The target here was a carrier domain-containing protein from Leptospira, possibly only one domain of it. Carrier domains generally ferry intermediates between enzymes on a flexible, covalently attached cofactor.

Target: MNETSLMDLRQEIGELVSRVIREGNGREVLVPQDVRLVQQGYLDSISFVNLILIIQEKYNISIDISDLQEDNFGSVSEISNFVLMSKRSQEDPTGKDRFGEN

The starting binder was a nanobody of 119 residues, numbered straight along the chain rather than by an antibody scheme.

Starting design: QVQLQESGGGLVQSGGSLRLSCAASRNINILSSVGWYRQAPGNQRELVASISSGGSTNYVDSVKGRFTISRDIAENTVYLQMNSLNPEDTAVYYCKGDINISWVDAAYWGKGTQVTVSS

Computed backbone of the complex, before any changes:
Amino acid sequence: MNETSLMDLRQEIGELVSRVIREGNGREVLVPQDVRLVQQGYLDSISFVNLILIIQEKYNISIDISDLQEDNFGSVSEISNFVLMSKRSQEDPTGKDRFGEN
Amino acid sequence: QVQLQESGGGLVQSGGSLRLSCAASRNINILSSVGWYRQAPGNQRELVASISSGGSTNYVDSVKGRFTISRDIAENTVYLQMNSLNPEDTAVYYCKGDINISWVDAAYWGKGTQVTVSS
């Protein structure tokens, strides 16, 4: 179950990144899971921030400037892990029943 | 996209007060700083006050002691309390949000709100 949910997140976030790229320069680009999104030129700073805002809304999580470490947000894979951990932390302040039901 | 919306401007008599609001469409904690700028006709836009993500504030000398910048993280809003207003404070006031970290550099401007101080 948890492995399947992470795989779904990676696919969803990869599609979000491709959409943001298309909105920025009109190109359809397949985005590998581990490429450095800003550093390798897939996204500029404005587009990266737009991606972060979309992620906050889609997954109902809060992302602070202190969370924007390159190691946490540099790739689709890293963003997916961050989203998964953020959802678990925010949805289960008292126990694990919320996560156990999934 | 980040959207910043100013409000609270208007016409006020000299010596009066106004409180400007800058509402962000999203979590303002993603911004490394938020600042208020103003521009009178024929002049360059100038910084008035700013607040960092850590809460540090900065003011231009002409407003120190009269203006206070603050933020409400829960409301995604930054405020500028303007007291003891005088006609020289008349301007369009703009909110600016910055993200300036080693690998991301972006800035966002609101559309501005008019403040008019009558003598």

All the structures and binding outcomes below were computed; nothing was measured at the bench.

The binder sat over two target helices and the loops beside them, using CDR1 and CDR3. In CDR1, binder Arg26 formed a salt bridge with target Glu57, Asn27 and Asn29 hydrogen-bonded around Ser62 to Ile65, and Ile30 rested on Ile52 and Leu68. In CDR3, Trp103 was the broadest contact, spanning Val38, Phe48, Leu68, Gln69, Glu70 and Phe73. Around it, Val104 touched Ser45 and Phe48, while Ala106 and Tyr108 met Ile46. Each variant below is compared with the parent, meaning the best design up to that point.

### Variant 1: Asp105Ser

This mutation swapped a charged CDR3 side chain for a small polar one, and computed binding stayed about level. The parent was kept. Asp105 had met target Ser45 through a backbone hydrogen bond, and Ser105 made the same one. Since the side chain was not what held Ser45, its replacement probably mattered little.

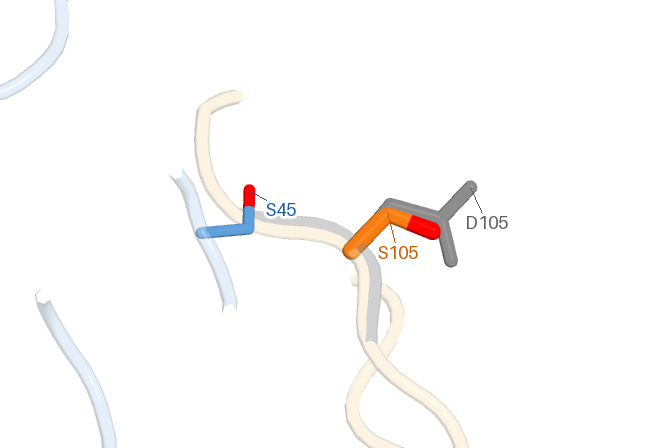
Close-up of Asp105Ser beside target Ser45, with the old side chain in gray, the new one in orange and the target residue in blue. Here and below, any dashes link polar atoms that lie close in one sampled model; the text follows the consensus of the predictions, so the two can differ.

### Variant 2: Asn27Tyr, Ser32Met and Tyr108Phe

Two CDR1 mutations and one in CDR3 went in together, and the variant was predicted to bind about as well as the parent, which stayed in place. Asn27 had hydrogen-bonded to target Ser62, Asp64 and the backbone of Ile63. Tyr27 lost all of that and only grazed Leu53 and Gln56. Met32 still touched Ile65, and Phe108 still covered Ile46 and Val49. Binder Asn29 picked up hydrogen bonds to Gln56 and the Ile63 backbone, which may have offset the loss at position 27, though the three mutations can't be separated.

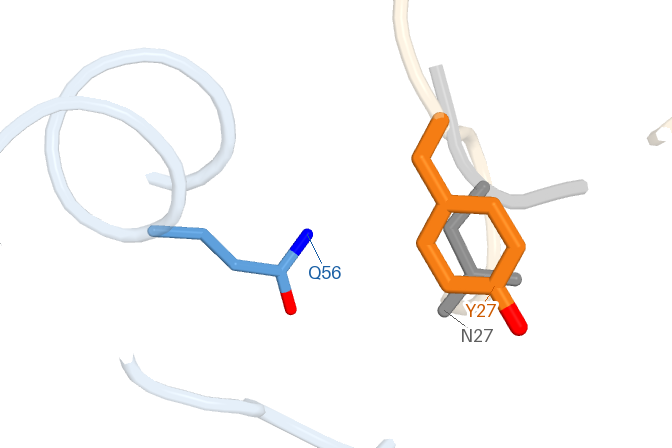
Close-up of Asn27Tyr near target Gln56, with the old binder laid onto the new pose.

### Variant 3: Ile30Val, Asp105Ile and Tyr108Ile

This variant put a smaller aliphatic residue at CDR1 position 30 and isoleucines at two CDR3 positions. It was predicted to bind worse than the parent, which was retained. Val30 left target Ile52 but kept Leu68 and added Ile63. Ile105 lost the backbone hydrogen bond to Ser45, and Ile108 had only weak contact where Tyr108 had covered Ile46 and Val49. Arg26 also gave up its salt bridge with Glu57. The loss of that charge pairing and of the aromatic ring at 108 may both have contributed, but the variant doesn't say which mutation did the harm.

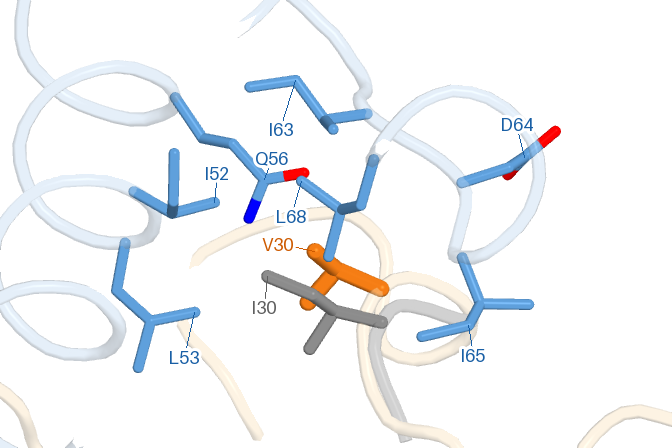
Close-up of Ile30Val among target residues Ile52, Leu53, Gln56, Ile63, Asp64, Ile65 and Leu68.

### Variant 4: Asp105Glu

Here the acid at position 105 was kept but made longer, and by the score the variant was neither superior nor inferior to the parent, which carried on unchanged. Glu105 made the same backbone hydrogen bond to target Ser45 as Asp105 had. Together with Asp105Ser, this suggests that neither the length nor the charge of this side chain counted for much on this parent.

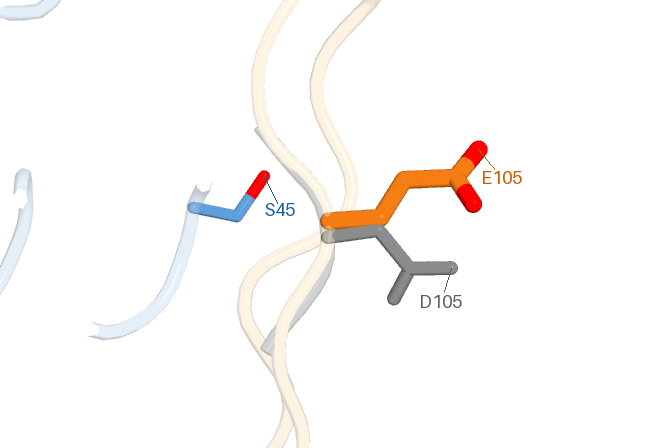
Close-up of Asp105Glu beside target Ser45.

### Variant 5: Asn27Val

This single mutation replaced a polar CDR1 side chain with a branched aliphatic one. Computed binding went up, and the variant became the new parent. Asn27 had hydrogen-bonded to target Ser62, Asp64 and the Ile63 backbone; Val27 gave those up and sat against Leu53 instead. Next door, Arg26 gained hydrogen bonds with Gln56. One likely reason is that valine, being nonpolar, suits a place beside a leucine without having to shed water from a polar group.

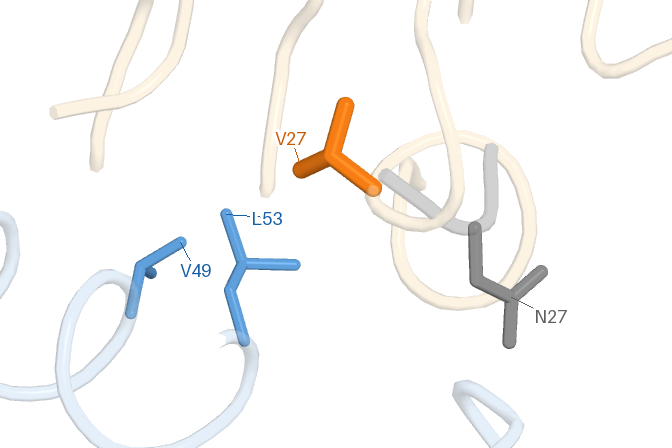
Close-up of Asn27Val near target Val49 and Leu53, with the old binder laid onto the new pose.

### Variant 6: Asn29Arg and Val104Ile

One mutation brought a long positive side chain into CDR1, and the other added a carbon to a CDR3 aliphatic. The pair was predicted to improve binding and was carried forward. In the parent, Asn29 had hydrogen-bonded to target Ser62 and paired backbone to backbone with Ile65. Arg29 kept the Ile65 pairing, lay against Ser62 and Asp64, and formed a salt bridge with Asp64. Ile104 touched the same Ser45 and Phe48 as Val104 had. The new pairing of opposite charges is the clearest candidate for the gain, but Val104Ile came along with it and could share the credit.

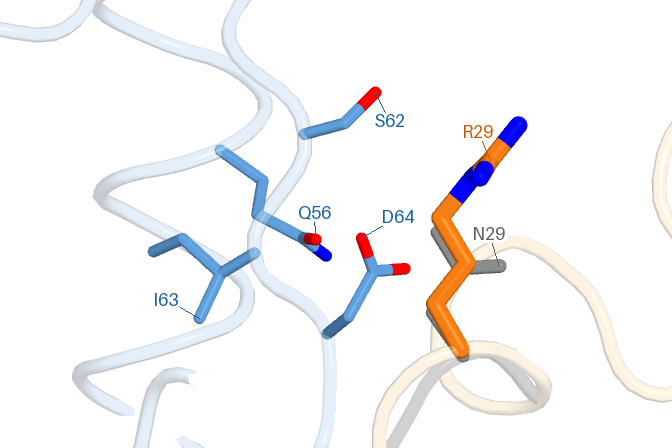
Close-up of Asn29Arg near target Gln56, Ser62, Ile63 and Asp64.

### Variant 7: Ile30Phe

A large aromatic ring took the place of an aliphatic side chain in the middle of CDR1. The variant was far inferior by the score, so the parent stayed. Ile30 had touched target Ile52, Ile63, Asp64 and Leu68. Phe30 let go of Asp64 but reached Val49 and Leu53 as well, so the contact list alone doesn't explain the drop. Perhaps the bulkier, flat ring fitted this pocket only at some cost.

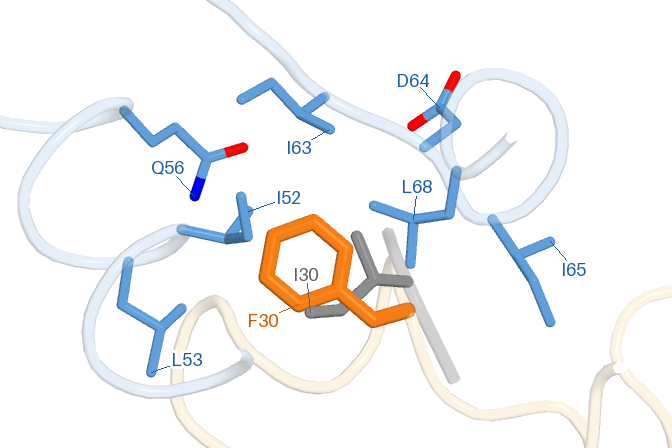
Close-up of Ile30Phe among target residues Ile52, Leu53, Gln56, Ile63, Asp64, Ile65 and Leu68.

### Variant 8: Val27Asn and Trp103Leu

This variant restored the original asparagine at position 27 and cut the large CDR3 aromatic down to leucine. Binding was predicted to be greatly weakened, and the parent was kept. Asn27 hydrogen-bonded to target Gln56 and the Ile63 backbone, in place of Val27's contact with Leu53. Leu103 still reached Val38, Phe48, Glu70 and Phe73, but lost Leu68, Gln69 and the side-chain hydrogen bond to the Leu68 backbone. Leucine is smaller than tryptophan and can't form that hydrogen bond, which probably hurt, although Val27Asn may have added to the damage.

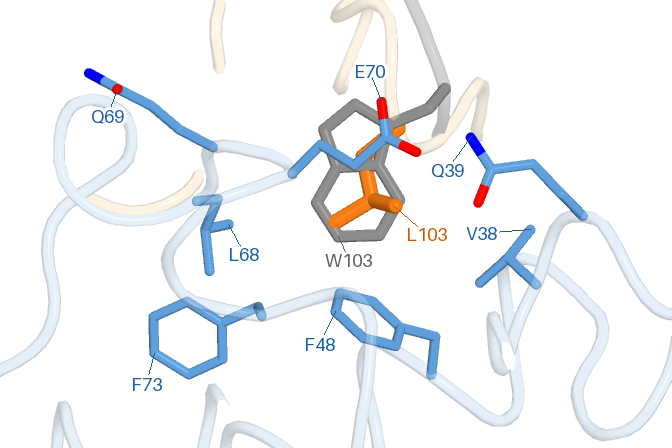
Close-up of Trp103Leu among target residues Val38, Gln39, Phe48, Leu68, Gln69, Glu70 and Phe73.

### Variant 9: Arg29Asn, Trp103Phe and Ile104Val

Two of these mutations returned positions 29 and 104 to their starting residues, while the third put a smaller aromatic at 103. Computed binding went down, and the parent was retained. Asn29 kept only the backbone pairing with target Ile65, losing the salt bridge with Asp64. Phe103 held on to Val38, Phe48, Gln69 and Glu70, but lost Leu68, Phe73 and the hydrogen bond to the Leu68 backbone. Val104 kept Ile104's contacts. The missing salt bridge and the missing hydrogen bond are both plausible causes, and this variant can't weigh one against the other.

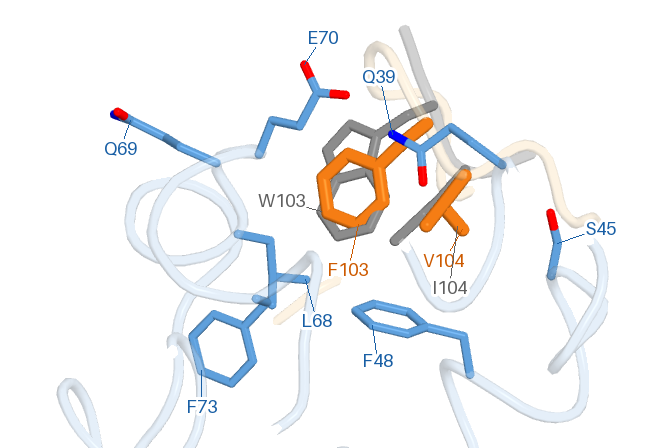
Close-up of Trp103Phe and Ile104Val among target residues Gln39, Ser45, Phe48, Leu68, Gln69, Glu70 and Phe73.

### Variant 10: Ile101Val, Ala106Phe and Tyr108Phe

All three mutations were in CDR3: one aliphatic trimmed, one alanine enlarged to an aromatic, and one tyrosine stripped of its hydroxyl. The variant was superior by the score and became the new parent. Ala106 had barely met the target, whereas Phe106 covered Val38, Ser45 and Phe48. Val101 kept Ile65 but dropped Leu68, and position 108 moved from Ile46 to Val49. Framework residue Val2 also came into contact with Val49 and Asn50. The added nonpolar surface at 106 is a likely contributor, though the trio was scored only as a unit.

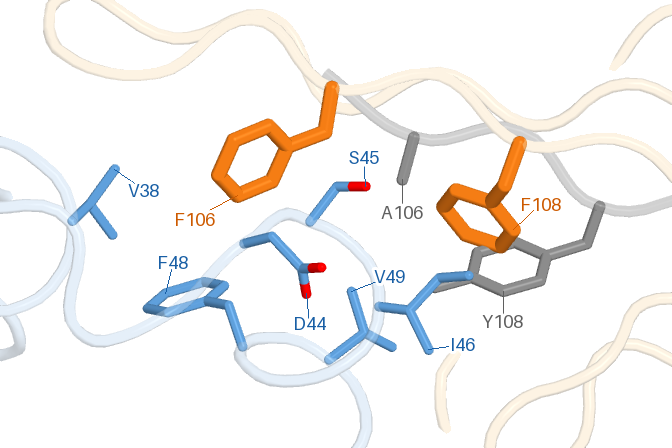
Close-up of Ala106Phe and Tyr108Phe among target residues Val38, Asp44, Ser45, Ile46, Phe48 and Val49.

### Variant 11: Ile30Phe and Asp98Glu

Phenylalanine was placed at position 30 again, now on the newer parent and alongside a lengthened acid in CDR3. This variant was predicted to bind worse, and the parent stayed. Phe30 exchanged target Ile63 for Leu53 and otherwise kept Ile30's neighbors. Position 98 had no steady target contact with either residue. The ring's extra bulk may again have been the problem, but the contacts don't show it.

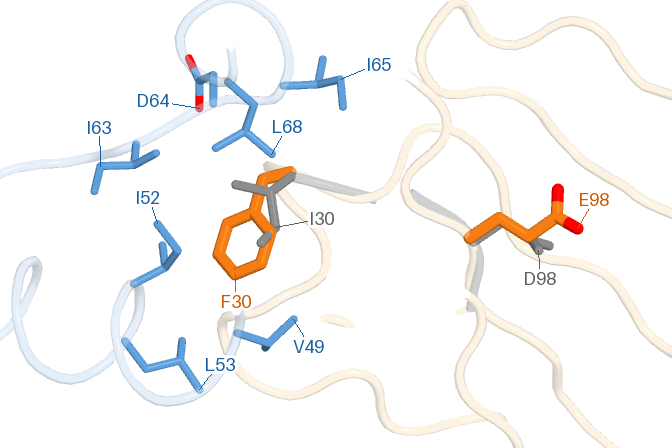
Close-up of Ile30Phe and Asp98Glu, with target residues Val49, Ile52, Leu53, Ile63, Asp64, Ile65 and Leu68.

### Variant 12: Phe108Tyr

This mutation put the hydroxyl back at position 108 and changed nothing else. It was predicted to impair binding, so the parent kept phenylalanine. Both residues rested on target Val49, and no other contact changed. The likeliest difference is the polar hydroxyl, which gained no listed partner beside a nonpolar valine.

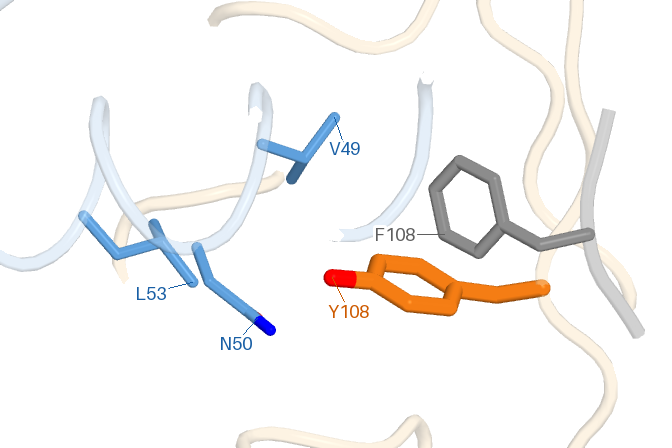
Close-up of Phe108Tyr near target Val49, Asn50 and Leu53.

### Variant 13: Arg26Tyr, Arg29His and Phe106Tyr

Two CDR1 arginines were replaced and a hydroxyl was added to the CDR3 ring at 106. Computed binding went down sharply, and the parent was kept. Tyr26 lost Arg26's backbone hydrogen bond to target Gln56. His29 kept the backbone pairing with Ile65 but lost the salt bridge with Asp64 and the hydrogen bond to Ser62. Tyr106 touched only Ser45, where Phe106 had also covered Val38 and Phe48. Losing the charge pairing at Asp64 probably played a part, but the mutations can't be ranked.

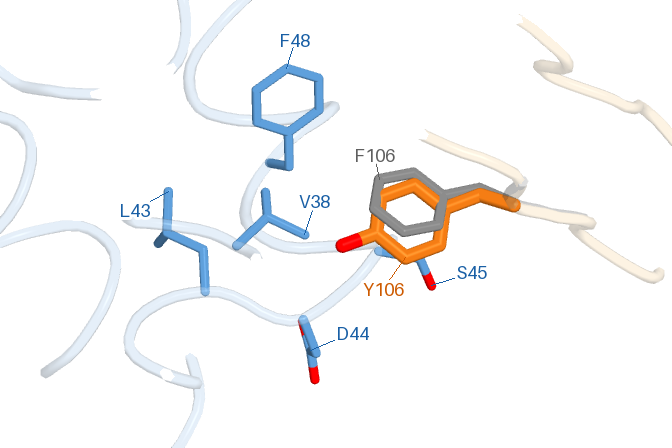
Close-up of Phe106Tyr among target residues Val38, Leu43, Asp44, Ser45 and Phe48.

### Variant 14: Val27Asn, Ile30Phe and Ile99Leu

Two CDR1 mutations were combined with an aliphatic swap in CDR3. By the score this variant was inferior, and the parent stayed. Asn27 hydrogen-bonded to target Gln56 and Ser62 but gave up Val27's contact with Val49. Phe30 traded Asp64 for Leu53, and Leu99 settled against Leu68. Val2 lost its contacts with Val49 and Asn50. Several contacts were gained too, so the list doesn't settle the matter; a polar group in a largely nonpolar patch is one possible reason.

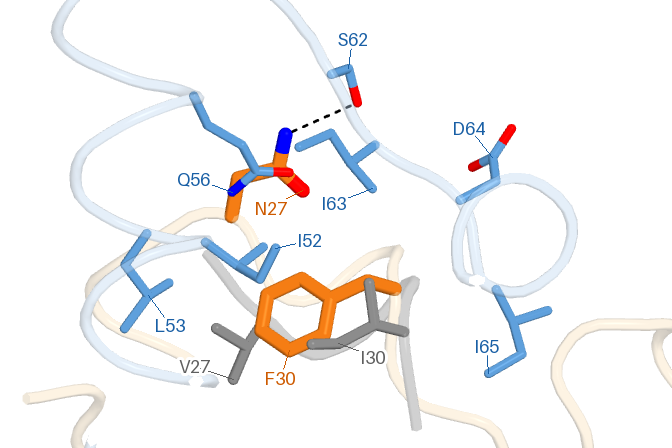
Close-up of Ile30Phe and Val27Asn among target residues Ile52, Leu53, Gln56, Ser62, Ile63, Asp64 and Ile65.

### Variant 15: Ile30Phe

This was the position 30 mutation on its own, tried on the newer parent. Binding was predicted to be weaker, and isoleucine was kept. Phe30 again gained target Leu53 and lost Ile63. Arg26 lost its backbone hydrogen bond to Gln56, and Arg29 no longer lay against Asp64. The larger ring may have disturbed its CDR1 neighbors.

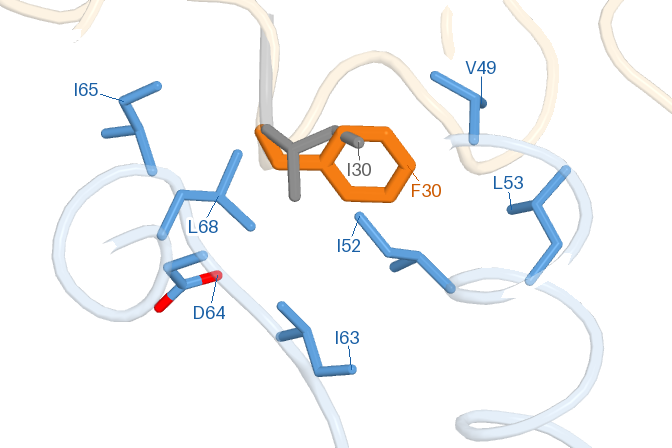
Close-up of Ile30Phe among target residues Val49, Ile52, Leu53, Ile63, Asp64, Ile65 and Leu68.

### Variant 16: Arg26Ile and Ser32Gly

Here CDR1 lost a charged side chain at 26 and a small polar one at 32. The variant was predicted to bind worse than the parent, which remained. Ile26 leaned on target Val49, but the backbone hydrogen bond to Gln56 was gone, and Val27 and Val2 lost contacts with Val49 and Asn50 respectively. Position 32 hardly met Ile65 before or after. The new nonpolar contact may simply have displaced existing ones.

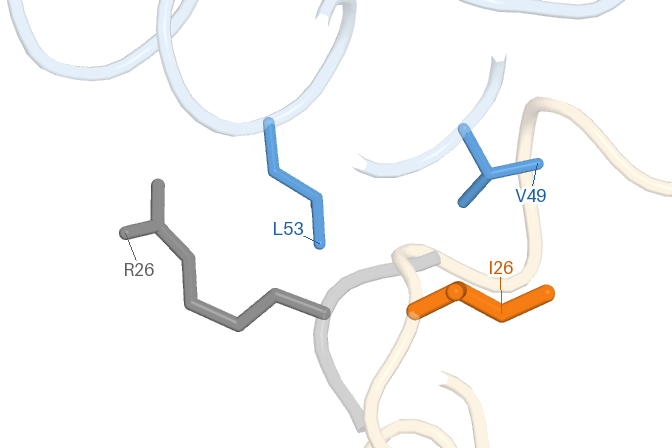
Close-up of Arg26Ile near target Val49 and Leu53, with the old binder laid onto the new pose.

### Variant 17: Val27Asn and Phe106Ala

Both positions went back to their starting residues. The predicted loss of binding was large, and the parent stood. Asn27 recovered hydrogen bonds to target Ser62 and the Ile63 backbone but lost Val49. Ala106 kept Ser45 and lost Val38 and Phe48. Giving up the aromatic's nonpolar surface probably cost a good deal, with an unknown share due to position 27.

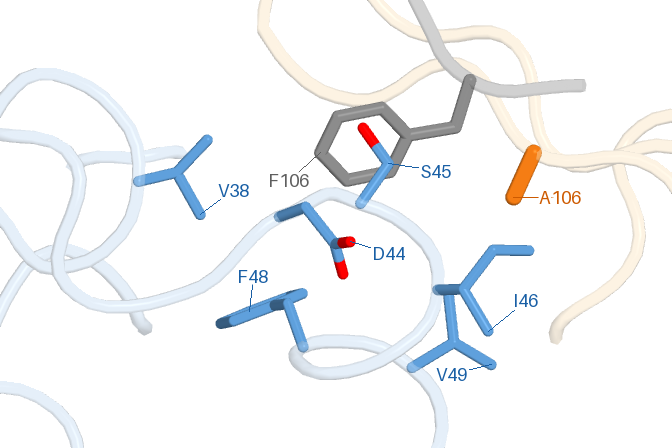
Close-up of Phe106Ala among target residues Val38, Asp44, Ser45, Ile46, Phe48 and Val49.

### The best design

The overall best was the parent set by variant 10. It carried Asn27Val, Asn29Arg, Ile101Val, Val104Ile, Ala106Phe and Tyr108Phe, and was predicted to bind far better than the start. Confidence in its modelled interface was moderate.

Final design: QVQLQESGGGLVQSGGSLRLSCAASRVIRILSSVGWYRQAPGNQRELVASISSGGSTNYVDSVKGRFTISRDIAENTVYLQMNSLNPEDTAVYYCKGDINVSWIDFAFWGKGTQVTVSS

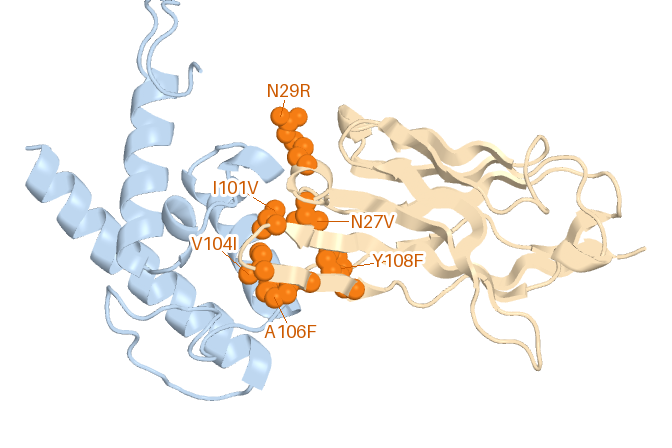
The whole final complex, with the target in pale blue, the binder in pale orange and the side chains that differ from the start as orange spheres.

### What this target wants from a binder

The predictions favored a nonpolar core with one well-placed charge. At binder position 27, valine beat asparagine in a clean test, and every variant that restored asparagine did worse, though always in company. At position 30, isoleucine was the best residue tried: phenylalanine lost twice alone and twice in combination, and valine lost in a group. More contacts there did not mean better predicted binding.

Position 29 favored arginine, facing target Asp64, although it was never tested alone. Position 103 favored tryptophan, which spanned the groove from Val38 to Phe73 and hydrogen-bonded to the Leu68 backbone; leucine and phenylalanine both did worse, each alongside other mutations. Position 106 favored a large, purely nonpolar ring against Val38 and Phe48, with the same caveat about grouped mutations. At 108, phenylalanine beat tyrosine in a direct test on the later parent.

Position 105 looked tolerant, since serine and glutamate both matched aspartate on the starting design. Overall, the predictions advise against adding bulk at 30, shrinking 103, placing polar groups against the nonpolar patch at 27, 106 or 108, or giving up the positive charge near Asp64.